A leucine in a loop of the target, flanked by a phenylalanine and a glycine, was met by both chains of the starting antibody Fv. The target was the ZAD domain of the Drosophila melanogaster zinc finger protein indra. All structures and binding outcomes were computed predictions, not measurements.

Target sequence: VRCDHCGTSQGSKSVFSGQKVFLGRKITDVLETITHRSIPSSLPIKICFVCTSTFMSSAALIEKVRETVDRVQEQ

Starting Fv: VH: QVQLVQSGAEVKKPGASVKVSCKASGYSSIHYVMHWVRQAPGQGLEWMGYIFLNNGVAKYNEKFKGKATMTSDTSASTAYMELSSLRSDDTAVYYCARTTLSEGPYMDYWGQGTTVTVSS VL: DIVMTQSPSTLSASVGDRVTITCKASQSVDDYFAWYQQKPGKAPKLLISDASSLESGVPSRFSGSGSGTEFTLTISSLQPDDFATYFCQQIYGQPSTFGQGTKLEIK

Structure prediction before any mutation:
């Protein structure tokens, strides 16, 4: 199985789309954060653990920046 | 082979702070998370949060927000956890544990633990 | 938080025995579940990932089963090295949580 993002076949423990979670986060929620799009749970995307971790760290950064902006706006 | 080496035991008074370090060796990738897990004397394991080594962003168990601050130095392959406003019930062994992201989400390598004792 | 409840809390057994430790989750965690072994004064060691996948270097006498809310760890023929405390963990939800532990003691 190849990763739809990076094309590698390494890391055969790919995270699949839908209701799959990684480190307590649903993959579709992570993708929605990054893309600002609704992501159907049935989307047949396959992503490897390395790409998944990159997506998760990116989503976490976006969330933290949103919190910072929100906090400053409340001042 | 990955090894996680933590800083040595600490004895602190209530109100102080402590910073525990966890250095990874034998590893060339920054694509991992470092978890922190505590174990109070005679008790079970309690997940405190993790930090992404690639960008230094941390996610906390809500119970430890305000108590713990996780940081990292990616160039030194080192994660840190600072505990503030120490109380006697913060006495515990604090473990760092790594998720090797190419292998899955589980904690496959653990540091030896750092004992923090808080007494008056 | 997802509560992980282990049973029994303490288990006394003899070398050669088959032992089973159970962990129950307060809601489904699918197979995002692991077992760890911890000896006194040592860090936990990952034994089983994804409920049933044996980690490299772990003896084949260890096995895991279950999905959803009920999981078991089985040691088919207990050896002296197996006397330790065992913890289950879910990594489905945030926060990740562990069971309270099962101490496996020599009879």
């Amino acid at each position: 199985v190849r990763c739809d993002h990076c094309g590698t076949s390494q890391g055969s423990k790919s995270v699949f789309s839908g209701q799959k979670v990684f480190l307590g986060r649903k993959i579709t929620d992570v993708l929605e954060t990054i893309t600002h799009r609704s992501i159907p749970s049935s989307l047949p995307i396959k992503i490897c653990f390395v790409c998944t971790s990159t997506f998760m760290s990116s989503a976490a950064l976006i969330e933290k920046v949103r919190e910072t902006v929100d906090r400053v706006q409340e001042q | 082979q990955v090894q996680l080496v933590q800083s040595g035991a600490e004895v602190k008074k209530p109100g102080a702070s402590v910073k525990v370090s966890c250095k990874a060796s034998g590893y060339s990738s920054i694509h991992y998370v470092m978890h922190w897990v505590r174990q109070a004397p005679g008790q079970g394991l309690e997940w405190m949060g993790y930090i992404f080594l690639n960008n230094g962003v941390a996610k906390y168990n809500e119970k430890f927000k305000g108590k713990a601050t996780m940081t990292s130095d990616t160039s030194a392959s080192t994660a840190y956890m600072e505990l503030s406003s120490l109380r006697s019930d913060d006495t515990a062994v604090y473990y760092c544990a790594r998720t090797t992201l190419s292998e899955g989400p589980y904690m496959d390598y653990w540091g030896q633990g750092t004992t923090v004792t808080v007494s008056s | 938080d997802i509560v992980m409840t282990q049973s029994p809390s303490t288990l006394s057994a003899s070398v050669g025995d088959r032992v089973t430790i159970t962990c129950k989750a307060s809601q489904s965690v699918d197979d995002y579940f692991a077992w760890y072994q911890q000896k006194p004064g040592k860090a936990p060691k990952l034994l089983i990932s994804d409920a049933s996948s044996l980690e490299s270097g772990v003896p084949s006498r260890f096995s895991g089963s279950g999905s959803g809310t009920e999981f078991t760890l089985t040691i088919s023929s207990l050896q002296p090295d197996d006397f330790a405390t065992y913890f289950c963990q879910q990594i489905y939800g945030q926060p990740s949580t562990f069971g309270q532990g099962t101490k496996l003691e020599i009879k």

Binder residues are marked HC (heavy chain) or LC (light chain), and unmarked residues belong to the target. Numbering is sequential along each chain and follows no antibody scheme. The site comprised the loop around that leucine, Leu23, and a helical face running from Phe49 to Lys64. Each round mutated the best design so far, the incumbent.

## Round 1: HC position 105

When HC proline 105 to phenylalanine was introduced, predicted binding was weakened, and the starting design was kept. The CDR-H3 proline had rested against Phe22 and Leu23, whereas phenylalanine reached Lys20, Val21, Phe22 and Met56. The pose shifted and the salt bridge from HC Lys59 to Glu63 was lost, suggesting that the ring was too bulky for the original arrangement.

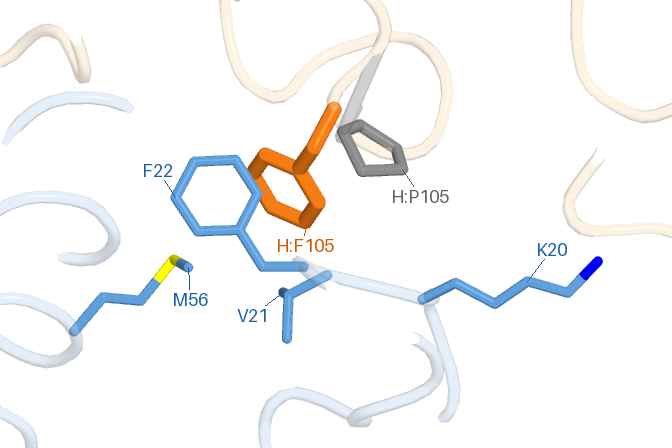
HC proline 105 (gray) to phenylalanine (orange), with target Lys20, Val21, Phe22 and Met56 in blue and the old binder laid onto the new pose. Dashes in these pictures mark polar contacts in a single prediction; the text follows the consensus of the predictions, so the two can differ.

## Round 2: HC position 104

The HC glycine 104 to serine variant was expected to bind slightly more tightly, and became the incumbent. Glycine had grazed Phe22 and Phe49, while serine made no lasting contact. Elsewhere, HC Phe52 met Leu23 and LC Tyr32 met Lys20, so any benefit was probably indirect, perhaps through a less flexible CDR-H3.

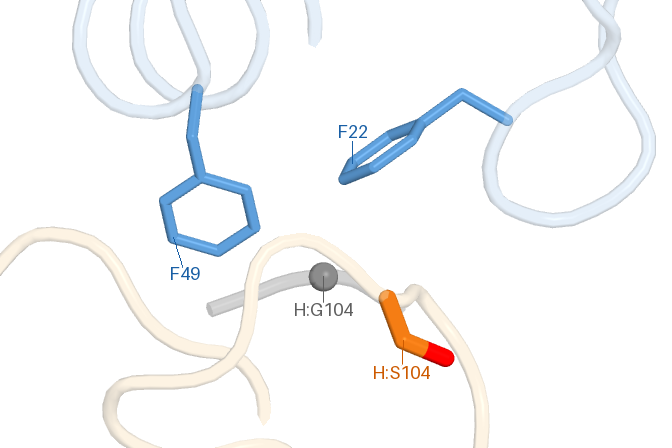
HC glycine 104 to serine, with target Phe22 and Phe49.

## Round 3: LC position 91

Given LC isoleucine 91 to leucine, modelled binding dropped, and the mutation was discarded. The CDR-L3 isoleucine had only brushed Val21 and Gly24. Leucine lay against Leu23 and formed backbone-to-backbone hydrogen bonds with Leu23 and Gly24. However, the pose shifted and Leu23 lost HC Val33, HC Tyr50 and HC Phe52, a hydrophobic cover that may have been worth more than the new bonds.

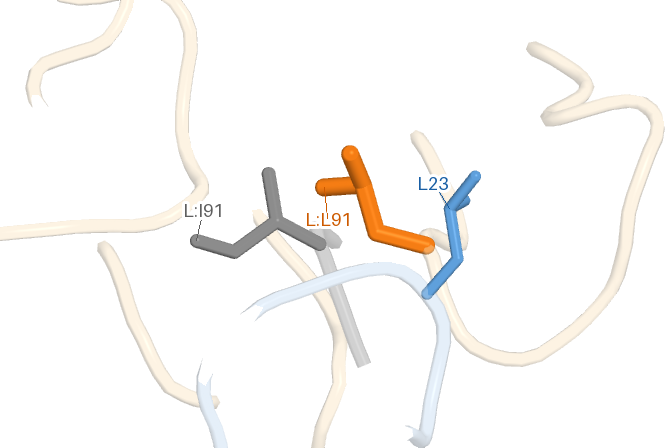
LC isoleucine 91 to leucine, with target Leu23.

## Round 4: HC position 54

With HC asparagine 54 to tyrosine, predicted engagement faded, and the incumbent stood. The CDR-H2 asparagine had hydrogen-bonded to Ser57 on the helix, but tyrosine merely skimmed Thr54 and Ser57. The pose moved, and the same hydrophobic cover left Leu23. A compact polar side chain appeared to suit this spot better than a large ring.

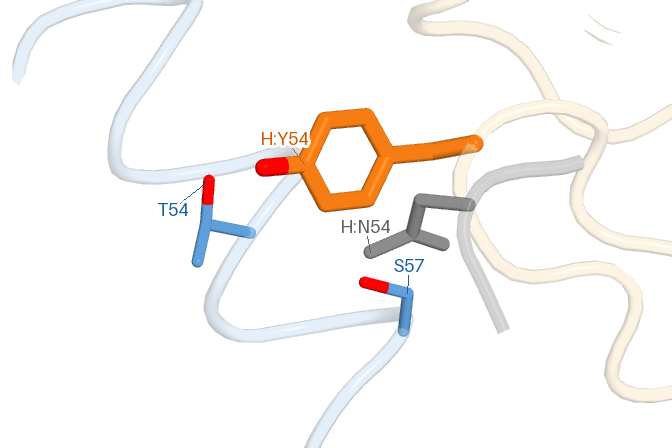
HC asparagine 54 to tyrosine, with target Thr54 and Ser57.

## Round 5: HC position 105

The prediction for HC proline 105 to asparagine was better binding, and the variant became the incumbent. Asparagine preserved proline's contact with Phe22 and added hydrogen bonds to the backbone of Val21 and Leu23. Loops often leave backbone groups unpaired, and an amide, unlike proline, can donate hydrogen bonds to them, which plausibly explained the gain. HC His31 and HC Asn54 also gained bonds to Ser53, although HC Phe52 left Leu23.

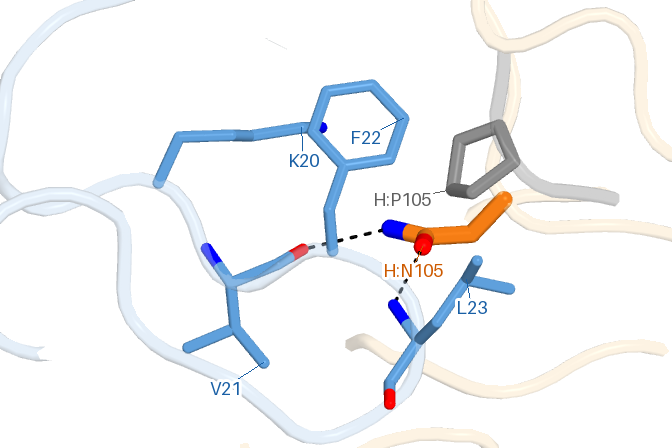
HC proline 105 to asparagine, with target Lys20, Val21, Phe22 and Leu23.

## Round 6: LC position 52

What LC serine 52 to threonine did to computed binding was leave it about as it was, so the mutation was not kept. Neither residue at this CDR-L2 position made steady contact with the target. The bond from HC Asn54 to Ser53 disappeared at no evident cost.

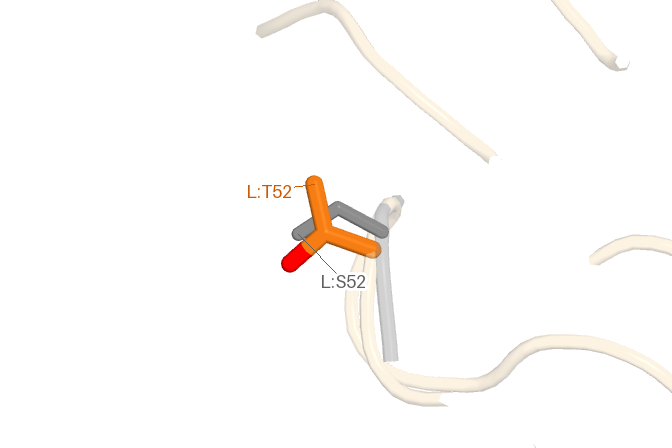
LC serine 52 to threonine, with no target residue close enough to draw.

## Round 7: HC position 102 and LC position 32

When HC serine 102 to leucine and LC tyrosine 32 to tryptophan were introduced together, predicted binding weakened, and both were dropped. HC Ser102 had touched Phe49, and leucine added Val15 and Thr52. LC Tyr32 had lain against Val21 and bonded to its backbone, whereas tryptophan, lacking the hydroxyl, met Lys20, Gly24, Arg25 and Lys26 in a shifted pose. Losing that bond may have mattered, but neither mutation was tested alone.

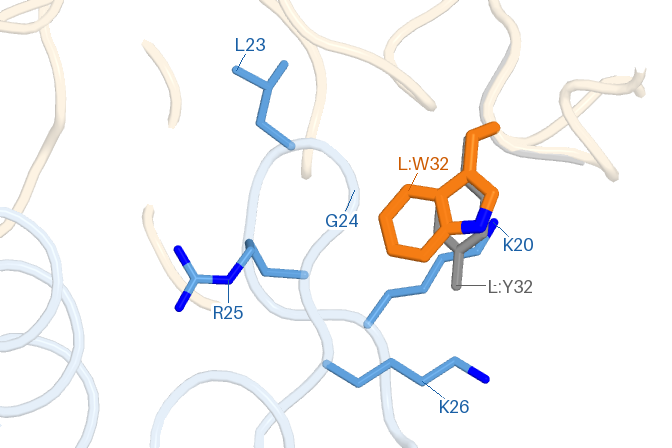
LC tyrosine 32 to tryptophan, with target Lys20, Leu23, Gly24, Arg25 and Lys26 and the old binder laid onto the new pose.

## Round 8: HC position 32 and LC position 33

The variant combining HC tyrosine 32 to aspartate with LC phenylalanine 33 to leucine was expected to bind more tightly, and both mutations were carried forward. Neither position, in CDR-H1 and CDR-L1 respectively, held the target before or after. Elsewhere, HC Phe52 regained Leu23, HC Val57 reached Lys64 and HC Leu101 reached Met56, while some other helix contacts lapsed. The binder's loops may have settled differently, but the contacts gave no direct explanation, and neither mutation could be credited alone.

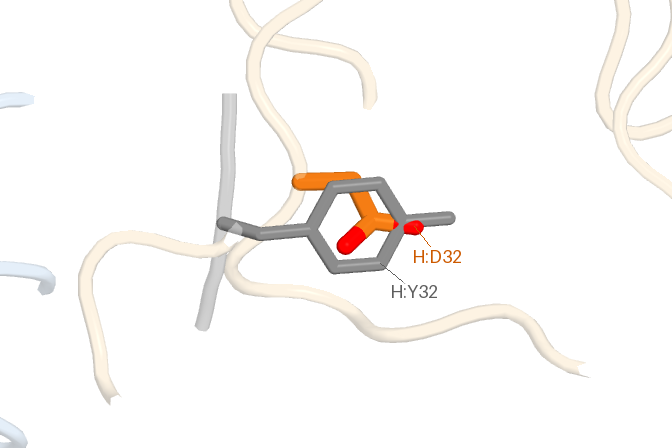
HC tyrosine 32 to aspartate, with no target residue close enough to draw.

## Round 9: HC position 104 and LC position 94

Given HC serine 104 to glycine and LC glutamine 94 to leucine, modelled binding stayed about level, and the incumbent was retained. Glycine exchanged a faint contact with Phe49 for one with Phe22. In CDR-L3, leucine gave up glutamine's hydrogen bond to the Leu23 backbone but kept Gly24 and reached Arg25. The result was consistent with HC Ser104 offering only a small advantage.

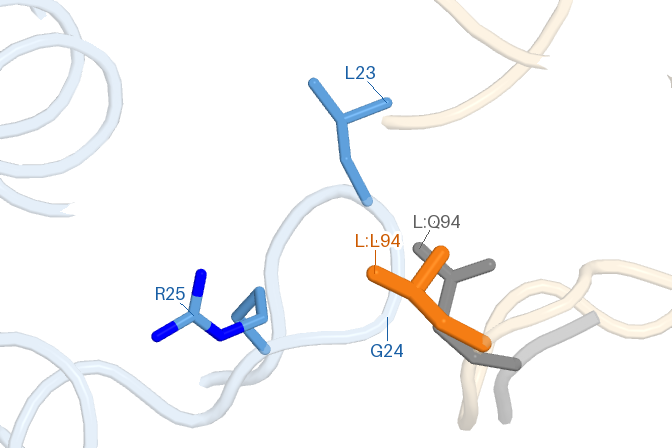
LC glutamine 94 to leucine, with target Leu23, Gly24 and Arg25.

## Round 10: LC position 92

With LC tyrosine 92 to glutamate, predicted engagement remained steady, and the mutation was not adopted. The ring had leaned on Val21, while glutamate scarcely reached Val21 and Gly24. Either the aromatic contact was dispensable, or a new backbone hydrogen bond between LC Ile91 and Gly24 may have offset its loss.

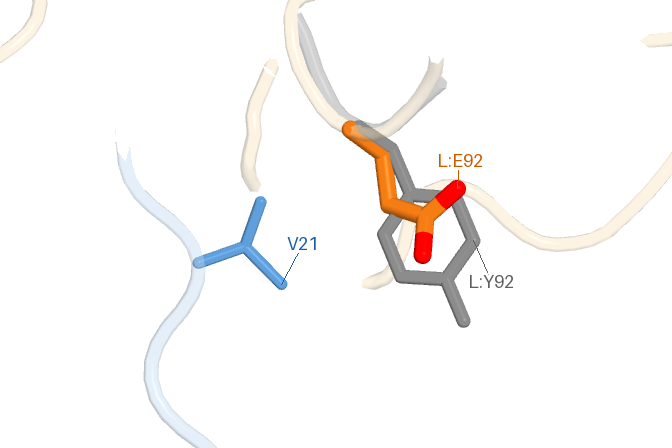
LC tyrosine 92 to glutamate, with target Val21.

## Round 11: LC position 94

The prediction for LC glutamine 94 to leucine alone was essentially no change, leaving the incumbent in place. Leucine stayed against Gly24, but its side chain could not bond to the Leu23 backbone. As in round 9, HC Tyr50 bonded to that backbone instead, possibly compensating.

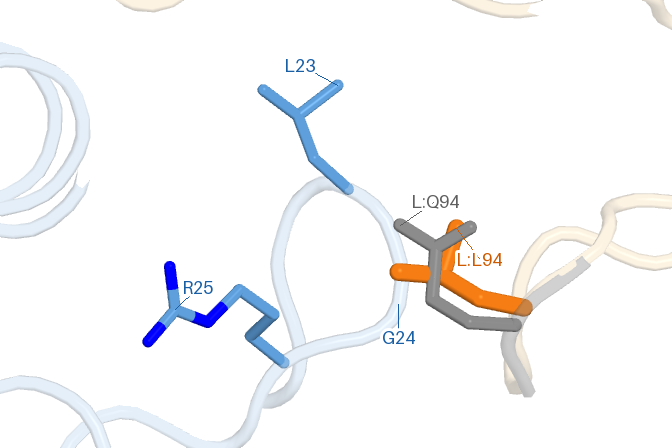
LC glutamine 94 to leucine, with target Leu23, Gly24 and Arg25.

## Round 12: HC positions 101 and 105

The joint effect of HC leucine 101 to isoleucine and HC asparagine 105 to proline was to leave computed binding much as it was, and neither was kept. HC Leu101 had contacted Leu23, Ser53 and Met56, whereas isoleucine met Phe22, Phe49, Val50 and Ser53. Proline lost the bonds to the loop backbone but touched Phe22 and Phe49. Added hydrophobic contact around these rings may have balanced the lost polar interactions.

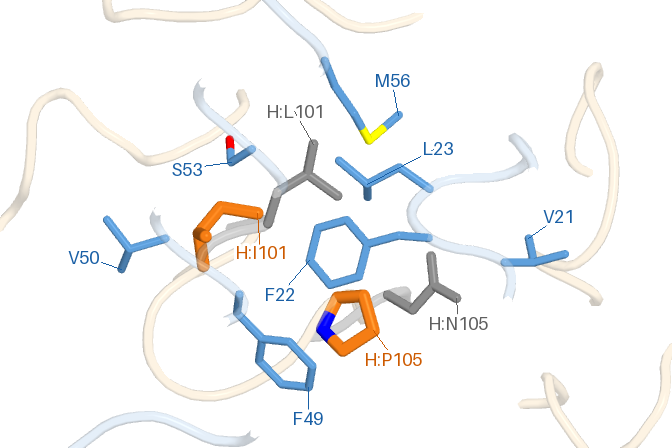
HC leucine 101 to isoleucine and HC asparagine 105 to proline, with target Val21, Phe22, Leu23, Phe49, Val50, Ser53 and Met56.

## Round 13: HC position 105

When HC asparagine 105 to proline was introduced alone, predicted binding was weakened, so asparagine stayed. Proline retained Phe22 but forfeited the bonds to Val21 and Leu23, and HC Val33 and HC Phe52 came away from Leu23. New LC hydrogen bonds apparently did not make up the difference. This agreed with round 5 and implied that HC Ile101 had compensated in round 12.

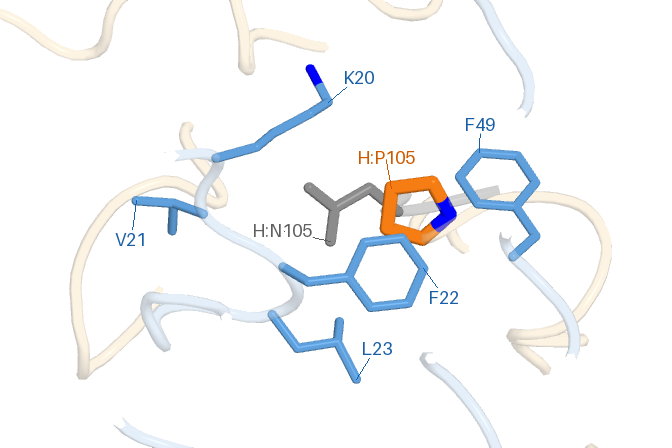
HC asparagine 105 to proline, with target Lys20, Val21, Phe22, Leu23 and Phe49.

## Round 14: HC positions 101 and 105

The variant with HC leucine 101 to serine and HC asparagine 105 to tyrosine was expected to bind more weakly, and was set aside. Serine surrendered leucine's contacts with Leu23, Ser53 and Met56 and only grazed Phe49. Tyrosine lay against Phe22, Leu23 and Phe49 and bonded to Ser53, but not to the loop backbone. The lost hydrophobic bulk, the lost backbone bonds or both could have been responsible.

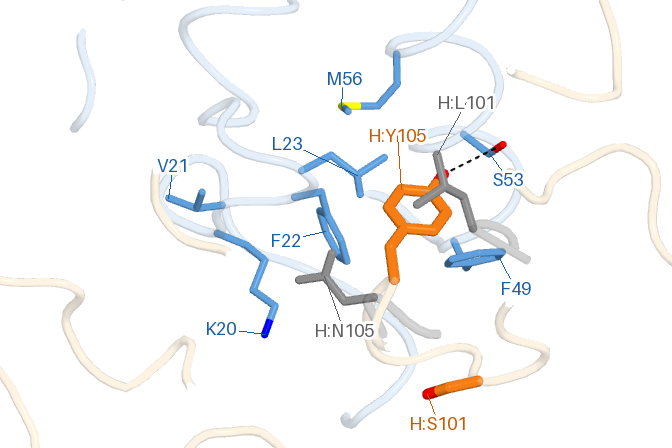
HC leucine 101 to serine and HC asparagine 105 to tyrosine, with target residues including Phe22, Leu23, Phe49, Ser53 and Met56.

## Round 15: HC position 55

Given HC asparagine 55 to serine, modelled binding dropped sharply, and the mutation was rejected. The CDR-H2 asparagine had bonded to the backbone of Ser57. Serine still bonded to that residue, but HC Asn54 lost its own bond to Ser57, HC Phe52 left Ala60 and HC Val57 left Lys64. The penalty may therefore have reflected a wider loosening of CDR-H2 from the helix.

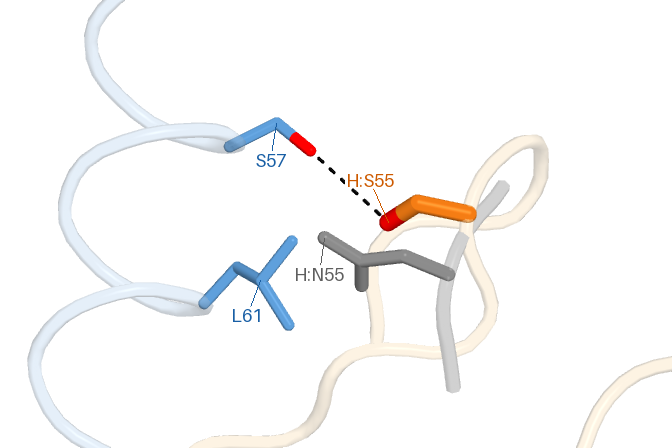
HC asparagine 55 to serine, with target Ser57 and Leu61.

## Round 16: HC positions 55 and 56

With HC asparagine 55 to valine and HC glycine 56 to aspartate, predicted engagement remained steady, and the incumbent stood. Valine lost the backbone bond and only brushed Ser57 and Leu61, while HC position 56 made no stable contact in either form. Neighbouring contacts survived, suggesting that they mattered more than asparagine's own bond, although compensation by aspartate could not be excluded.

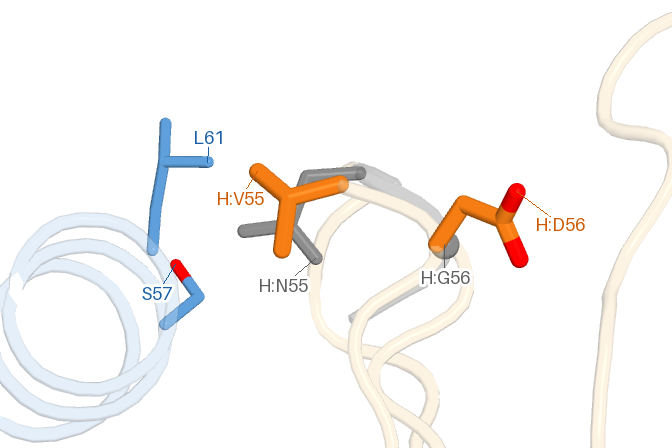
HC asparagine 55 to valine and HC glycine 56 to aspartate, with target Ser57 and Leu61.

## Final design and target preferences

The best design was that of round 8, carrying HC tyrosine 32 to aspartate, HC glycine 104 to serine, HC proline 105 to asparagine and LC phenylalanine 33 to leucine. It was predicted to bind far better than the start, and its interface was modelled with confidence.

Final Fv: VH: QVQLVQSGAEVKKPGASVKVSCKASGYSSIHDVMHWVRQAPGQGLEWMGYIFLNNGVAKYNEKFKGKATMTSDTSASTAYMELSSLRSDDTAVYYCARTTLSESNYMDYWGQGTTVTVSS VL: DIVMTQSPSTLSASVGDRVTITCKASQSVDDYLAWYQQKPGKAPKLLISDASSLESGVPSRFSGSGSGTEFTLTISSLQPDDFATYFCQQIYGQPSTFGQGTKLEIK

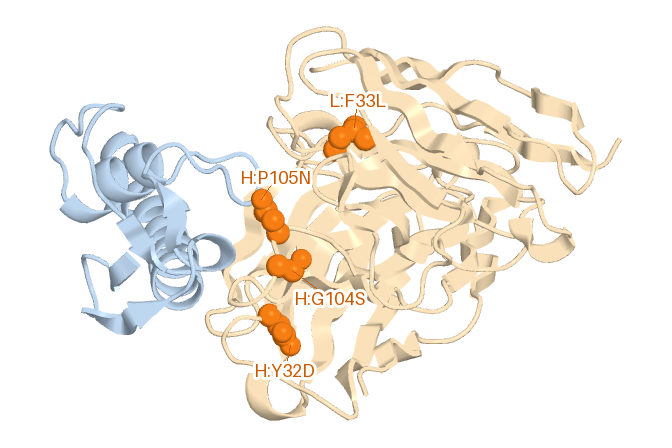
The final complex, with the target in pale blue, the binder in pale orange and side chains that differ from the start as orange spheres.

At the target loop, the predictions favored hydrophobic cover for Leu23, supplied by HC Val33, HC Tyr50, HC Phe52 and HC Leu101, together with hydrogen-bonding partners for the backbone, notably HC Asn105 and possibly LC Tyr32. Proline matched asparagine at HC position 105 only alongside HC Ile101. LC positions 92 and 94 were more permissive, accepting glutamate and leucine respectively.

Along the helix, the favored design placed polar side chains at the serines, with HC His31 at Ser53 and HC Asn54 and HC Asn55 at Ser57. Nonpolar HC Phe52 and HC Val57 covered the surface around Ala60, and HC Lys59 paired with Glu63, although these three positions were never varied.

The predictions disfavored aromatic rings at HC positions 54 and 105, leucine at LC position 91, the paired enlargement of HC position 102 and LC position 32, and especially serine at HC position 55. New contacts generally did not pay when they displaced the binder from its existing hold on Leu23 and the helix.